Student: The target is the flagellar protein FlgN from Pseudomonadota: MTQAVQLVTSVIESCEKFTTLLLEENEALKDRRIPEVEEKLKEKRHLAAKVEKLLSTLKISFAQVKADQTATEKLPELTTVVNNYQKAARKNTVLLQAAHTATNDFINLVRSAVESKKPKVQTYGETGSMRQTENTTKLIDKDI

The starting minibinder is: DFLNLFDDEEFKEAFEIFEEAFKLFEKIEESDDDDDENFYIILYIVYLFAKFVLFFKENYLKSYKISKKI

Folding the sequences together gives this model.
């Protein structure tokens, strides 16, 4: 197996592995199994880094790939694998964006509710009087 | 259902770039052209999707962790 064939094969295998991860994450996102989504982050980082490195090498070595008949014969397979990969990635992006938007809407709802109320510490014993306050919520200010 | 609920400008810009890459891939797949430029475009698309799926996940999980604290 030549270096060119090994490189194309490695890209195909890494994209297939990434696609499997994305499909599993998509199902977890649809089912709101967020601890499983969190557990996959390390593997997702690893696959993204591996793909980036392989693609950088493949870009530089493209002339060697074209000159290798066995590697060239794998290019239709690469195209098919990339098609499956990009479909899974698109769905993953849509699901992550929907989850992100819903989470931010919840955070903003809580922030608005806090800003419209008196702090409990300042009302000393909950006399039943409520009014708007100018307090900011420190729990959410560093990410927004 | 949530496809049109875009509140984050950075998130919207990344999504638009991702959609452009997807449309470009569809053109390459339909043409069945063996041109060298098509190969580089395929590689760029794979790279771009890898970056974006990770970017979207890290931003979501950051917000999710905040939501669990409140």
């Amino acid at each position: 197996m030549t270096q060119a064939v090994q490189l194309v094969t490695s890209v195909i295998e890494s994209c297939e592995k990434f696609t499997t991860l994305l499909l599993e994450e998509n199902e977890a996102l649809k089912d709101r199994r967020i601890p499983e989504v969190e557990e996959k982050l390390k593997e997702k980082r690893h696959l993204a880094a591996k793909v980036e490195k392989l693609l950088s090498t493949l870009k530089i070595s493209f002339a060697q790939v074209k000159a290798d008949q066995t590697a060239t014969e794998k290019l239709p397979e690469l195209t098919t694998v990339v098609n499956n990969y990009q479909k899974a990635a698109r769905k993953n992006t849509v699901l992550l964006q929907a989850a992100h938007t819903a989470t931010n809407d919840f955070i903003n709802l809580v922030r608005s509710a806090v800003e419209s109320k008196k702090p409990k510490v300042q009302t000393y014993g909950e006399t039943g009087s409520m009014r708007q306050t100018e307090n900011t919520t420190k729990l959410i200010d560093k990410d927004i | 259902d949530f496809l049109n609920l875009f509140d984050d400008e950075e998130f919207k810009e990344a999504f638009e770039i991702f959609e452009e890459a997807f449309k470009l891939f569809e053109k390459i797949e339909e043409s069945d052209d063996d041109d060298d430029e098509n190969f580089y475009i395929i590689l760029y698309i794979v790279y771009l999707f890898a970056k974006f799926v990770l970017f979207f996940k890290e931003n979501y999980l950051k917000s999710y962790k905040i939501s669990k604290k409140i």

Tutor: Every structure and effect on binding here is computed, not measured.

Student: What do the binder substitutions p.Ala50Lys and p.Ile70Met do?

Tutor: They give a large predicted loss. Originally, Ala50 sits against the target's Phe18 and Ala48, and the terminal Ile70 against its Phe106, Ile107 and Val110. Lysine may be too long and charged for alanine's niche, but the variant cannot be placed reliably, so the cause is uncertain.

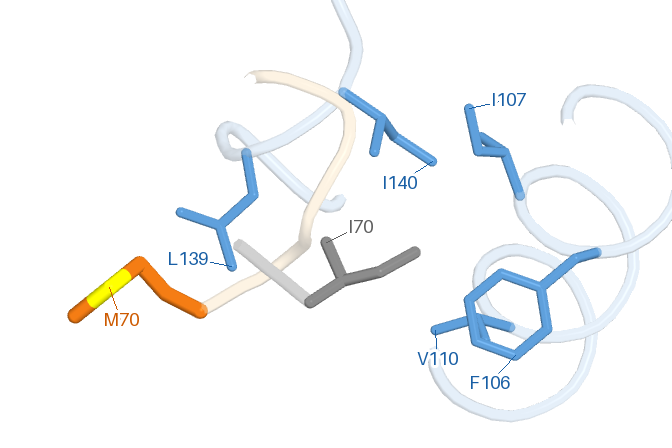
The p.Ile70Met site overlaid on the earlier pose, with the old side chain gray, the new orange, and target residues, including Phe106, Ile107 and Val110, blue. Only one of the repeated predictions is pictured each time, with dashes for its possible hydrogen bonds; the text follows the consensus of the predictions, so the two can differ.

Student: What about p.Leu61Phe with p.Ile70Val?

Tutor: Again the predicted loss is large, so the start remains the incumbent. Leu61, in the binder's second helix, lies against target Glu38 and Leu41. A ring might crowd them, and valine shortens the terminal contact, but no dependable pose emerges to separate these possibilities.

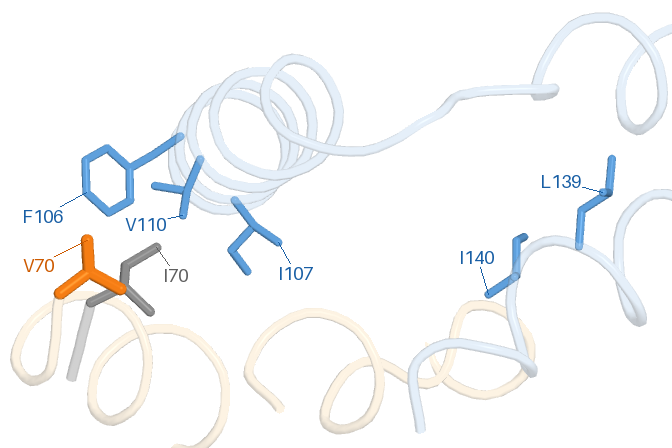
The p.Ile70Val site beside target Phe106, Ile107 and Val110.

Student: And p.Phe49Leu with p.Glu58Leu?

Tutor: This step also brings a large predicted loss, with no trustworthy placement. It removes both a ring resting on target Tyr85, Gln86 and Ala89 and a salt bridge to target Arg45. Either could matter.

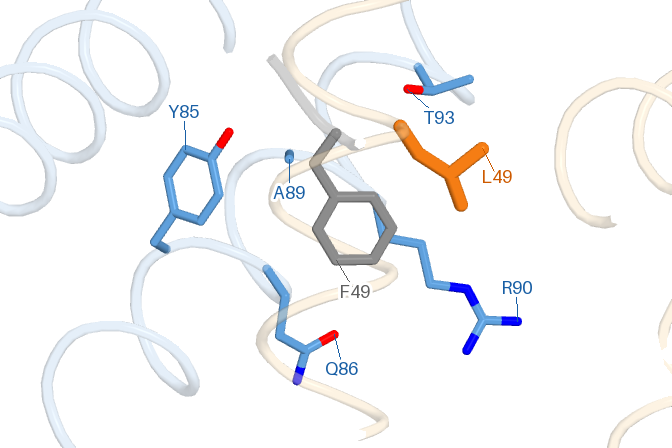
The p.Phe49Leu site overlaid on the earlier pose, near target Tyr85, Gln86 and Ala89.

Student: How does p.Val46Thr fare?

Tutor: It yields a predicted gain and becomes the incumbent. Threonine, similar in size to valine, keeps the contacts with target Leu55, Val82 and Tyr85. A hydrogen bond to target Gln86 replaces a backbone one to Tyr85, so a hydroxyl may suit this partly polar spot. Contacts also shift elsewhere, including a new hydrogen bond from binder Asp8 to target Asn104.

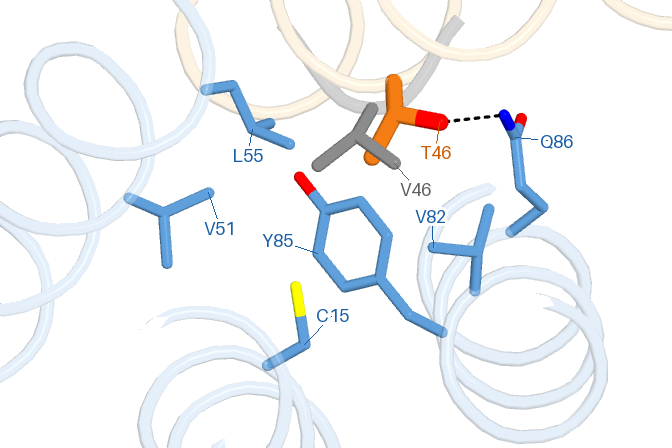
The p.Val46Thr site among target Leu55, Val82, Tyr85 and Gln86.

Student: What follows from p.Val53Gln with p.Lys57Ser?

Tutor: Predicted binding is essentially unchanged, and neither is kept. Gln53 gives up valine's contacts with target Leu22 and Lys44 but hydrogen-bonds to Asn92 and Thr93. Ser57 loses lysine's salt bridge to target Glu25 and hydrogen-bonds to Lys44. The new interactions may offset those lost.

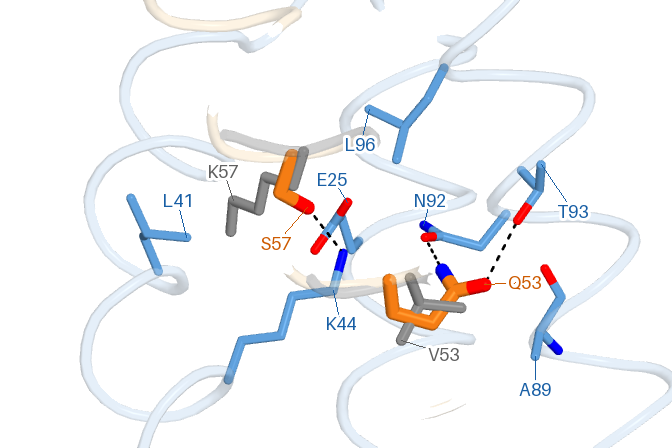
The p.Val53Gln and p.Lys57Ser sites with target Glu25, Lys44, Asn92 and Thr93.

Student: What about p.Phe11Lys and p.Glu29Asp, in the first helix?

Tutor: A large loss is predicted. Phe11 leans on target Gln97 and His100, whereas lysine only grazes His100. Glu29 hydrogen-bonds to target Asn83, while the shorter aspartate finds no lasting partner. Lost ring surface, lost reach or both may be responsible.

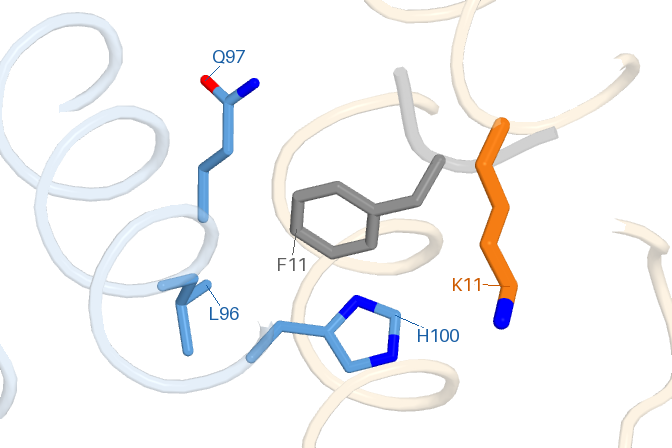
The p.Phe11Lys site near target Gln97 and His100.

Student: And p.Ser63Leu?

Tutor: That alone causes a large predicted loss. Serine hydrogen-bonds to target His100 and Asn104, which leucine's side chain cannot do. The binder shifts, leaving Leu63 against target Asn92, so the original site seems to need something small and polar.

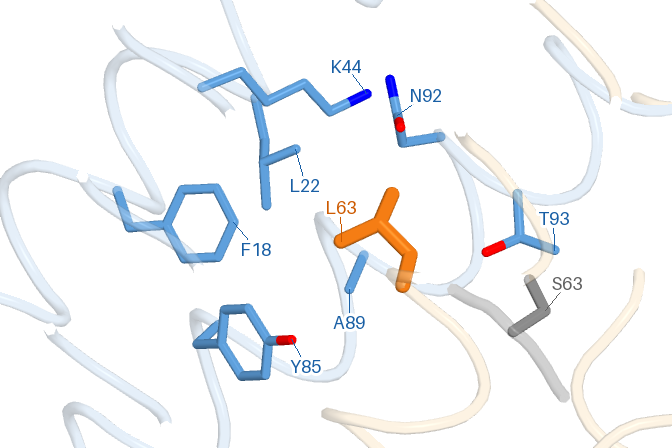
The p.Ser63Leu site near target Ala89, Asn92 and Thr93, with the old binder overlaid on the new pose.

Student: What does p.Phe56Ser do?

Tutor: It produces a predicted loss. The ring covers target Thr93 and Leu96, while serine reaches only Leu96. New contacts nearby, such as binder Phe52 with target Thr93, apparently fail to replace that coverage.

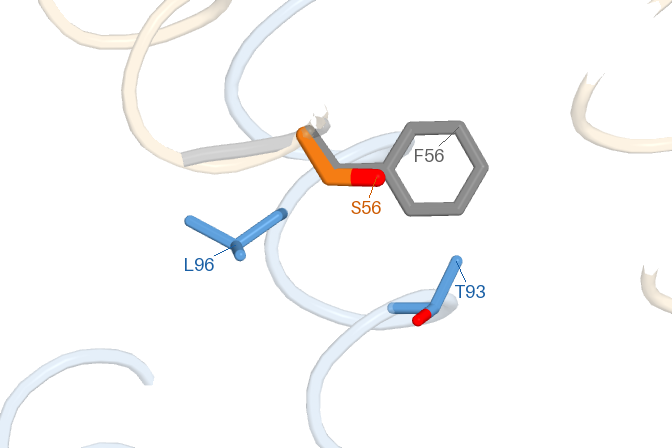
The p.Phe56Ser site beside target Thr93 and Leu96.

Student: How about p.Glu29Leu with p.Thr46Trp?

Tutor: The pair incurs a large predicted loss, and its placement is unresolved. Leucine cannot keep Glu29's hydrogen bond to target Asn83, and tryptophan probably overfills the space among target Leu55, Val82 and Tyr85. Neither effect is isolated.

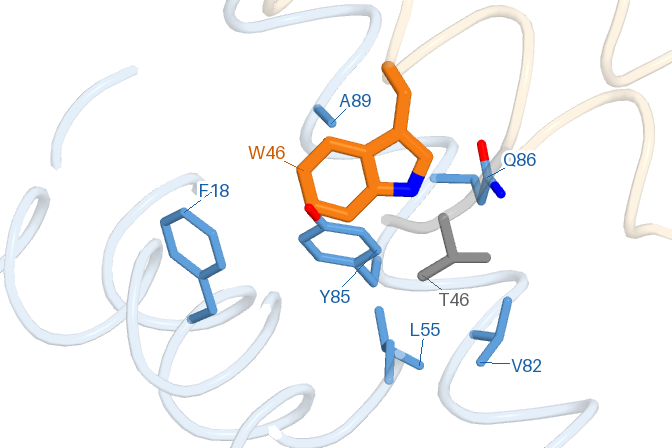
The p.Thr46Trp site overlaid on the earlier pose, among target Leu55, Val82 and Tyr85.

Student: And p.Phe49Thr with p.Ile70Gln?

Tutor: This step gives a predicted gain, and both join Thr46 in the incumbent. Thr49 loses the ring's contact with target Ala89 but stays against Tyr85 and Gln86, adding a hydrogen bond to Gln86. Gln70 lets go of target Phe106 while retaining Ile107 and Val110. The new bond plausibly helps, though the credit belongs to the pair.

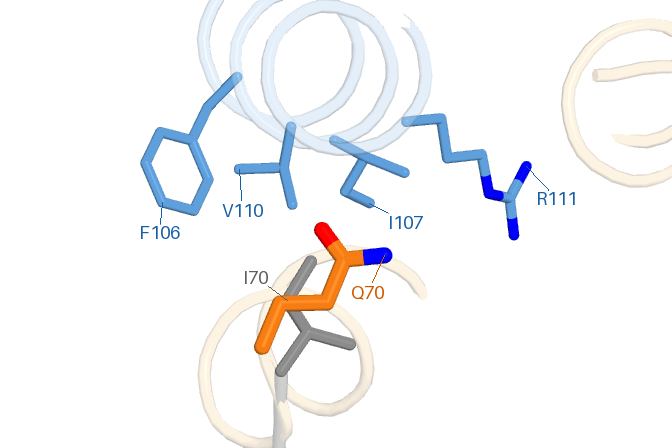
The p.Ile70Gln site with target Phe106, Ile107, Val110 and Arg111.

Student: What happens with p.Val53Gln and p.Glu58Tyr?

Tutor: There is a large predicted loss. Gln53 keeps valine's contacts and adds a hydrogen bond to target Thr93. Tyr58 trades the salt bridge with target Arg45 for contact with Leu41. Since Gln53 is tolerated in an earlier step, suspicion falls on the missing bridge, although the accompanying substitutions differ.

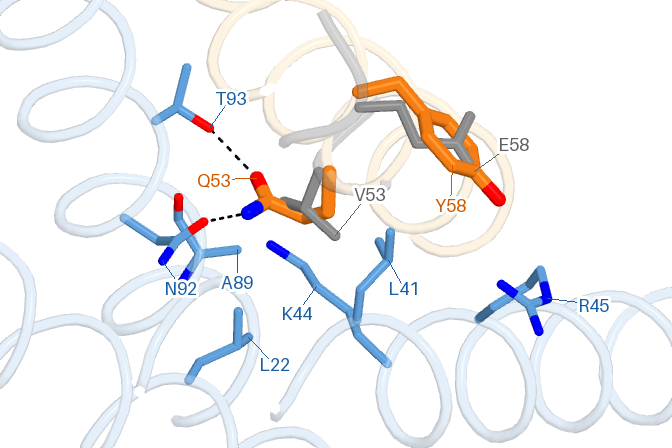
The p.Val53Gln and p.Glu58Tyr sites with target Leu41, Arg45, Asn92 and Thr93.

Student: What about p.Lys57Arg with p.Gln70Met?

Tutor: Predicted binding suffers a large loss. Arg57 preserves the bridge to target Glu25, but loses lysine's hydrogen bond to the Val37 backbone and brings its positive charge near target Lys44. Binder Val53 also loses contacts. Met70 touches the same residues as glutamine, so disruption around arginine seems the likelier cause.

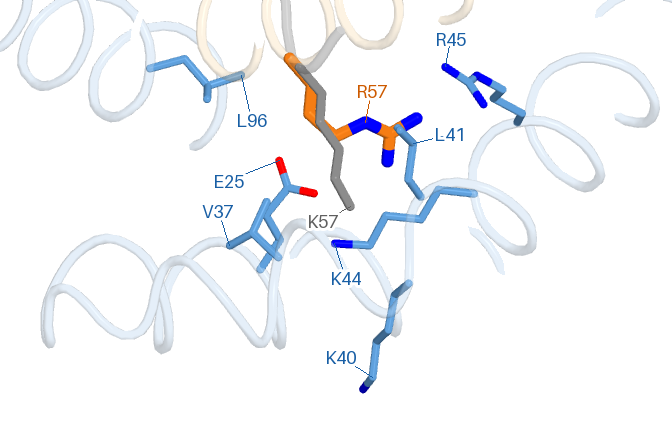
The p.Lys57Arg site among target Glu25, Val37, Leu41 and Lys44.

Student: And p.Tyr40Leu?

Tutor: The prediction stays about level, so the incumbent stands. Leucine rests against target Lys59 and Phe62 just as tyrosine does, suggesting that the ring and hydroxyl are dispensable.

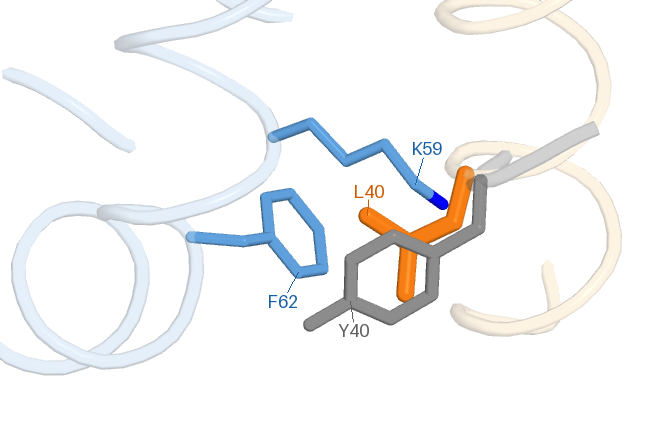
The p.Tyr40Leu site beside target Lys59 and Phe62.

Student: How does p.Ile66Lys fare?

Tutor: The result is a large predicted loss. Ile66 makes a hydrophobic contact with target Ile107, where a charge is probably unwelcome. The variant has no reliable pose to confirm that.

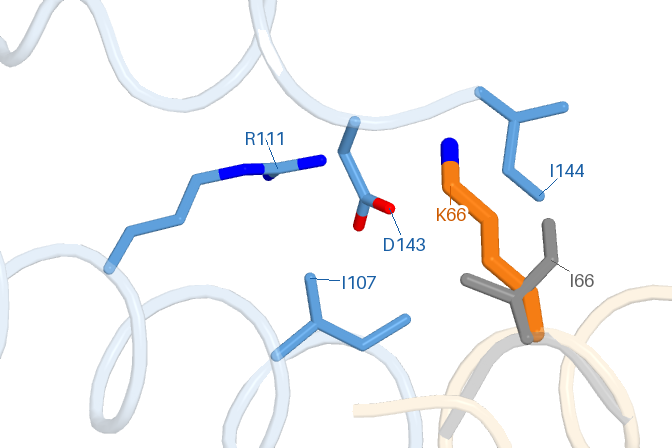
The p.Ile66Lys site with target Ile107 and Arg111.

Student: What about p.Phe22Met with p.Thr46Ala?

Tutor: Little change is predicted, and neither is carried forward. Met22 keeps target Arg90 but loses Gln86, while Ala46 keeps target Leu55 and Tyr85 but loses Val82. A new salt bridge from binder Glu26 to target Arg90 may compensate. In this incumbent, Thr49 rather than Thr46 hydrogen-bonds to target Gln86, which may explain why alanine suffices.

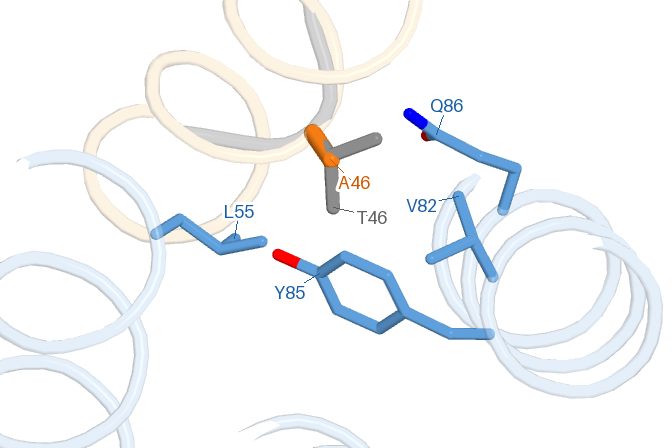
The p.Thr46Ala site among target Leu55, Val82, Tyr85 and Gln86.

Student: And p.Phe15Tyr?

Tutor: It is predicted to be roughly neutral and is not kept. The ring still meets target Thr93 and Gln97, though no longer Val94, and the hydroxyl finds no evident partner.

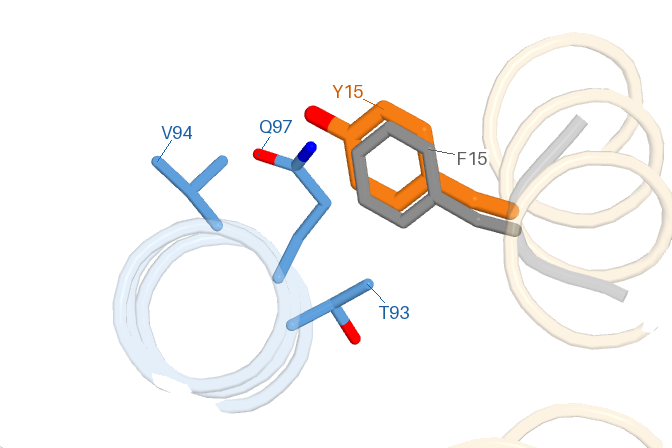
The p.Phe15Tyr site near target Thr93, Val94 and Gln97.

Student: Which design comes out best overall?

Tutor: The one carrying p.Val46Thr, p.Phe49Thr and p.Ile70Gln, with a large predicted gain over the start: DFLNLFDDEEFKEAFEIFEEAFKLFEKIEESDDDDDENFYIILYITYLTAKFVLFFKENYLKSYKISKKQ

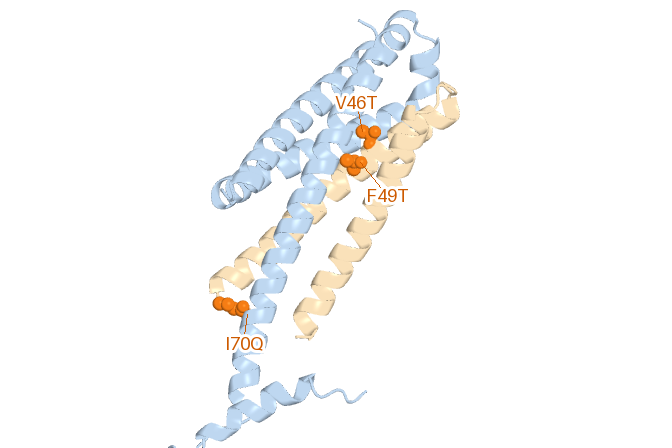
The whole final complex, with the target pale blue, the binder pale orange and side chains that differ from the start as orange spheres.

Student: So what does this target want from a binder?

Tutor: The predictions favor a long second helix carrying most of the interface, supported by first-helix rings at 11, 15, 18, 22 and 25. Single substitutions argue for a bulky hydrophobic side chain at binder position 56, a small hydrogen-bonding one at 63 and a hydrophobic one at 66. Near target Tyr85 and Gln86, compact residues at 46 and 49 are favored, with a hydroxyl available to Gln86. Positions 15 and 40 allow some variation, and 70 accepts glutamine.

Paired substitutions suggest, less firmly, keeping binder Phe11, a small residue at 50 and Glu58 opposite target Arg45. The predictions disfavor serine at 56, leucine at 63 and lysine at 66, and probably also great bulk at 46 and arginine at 57 beside target Lys44.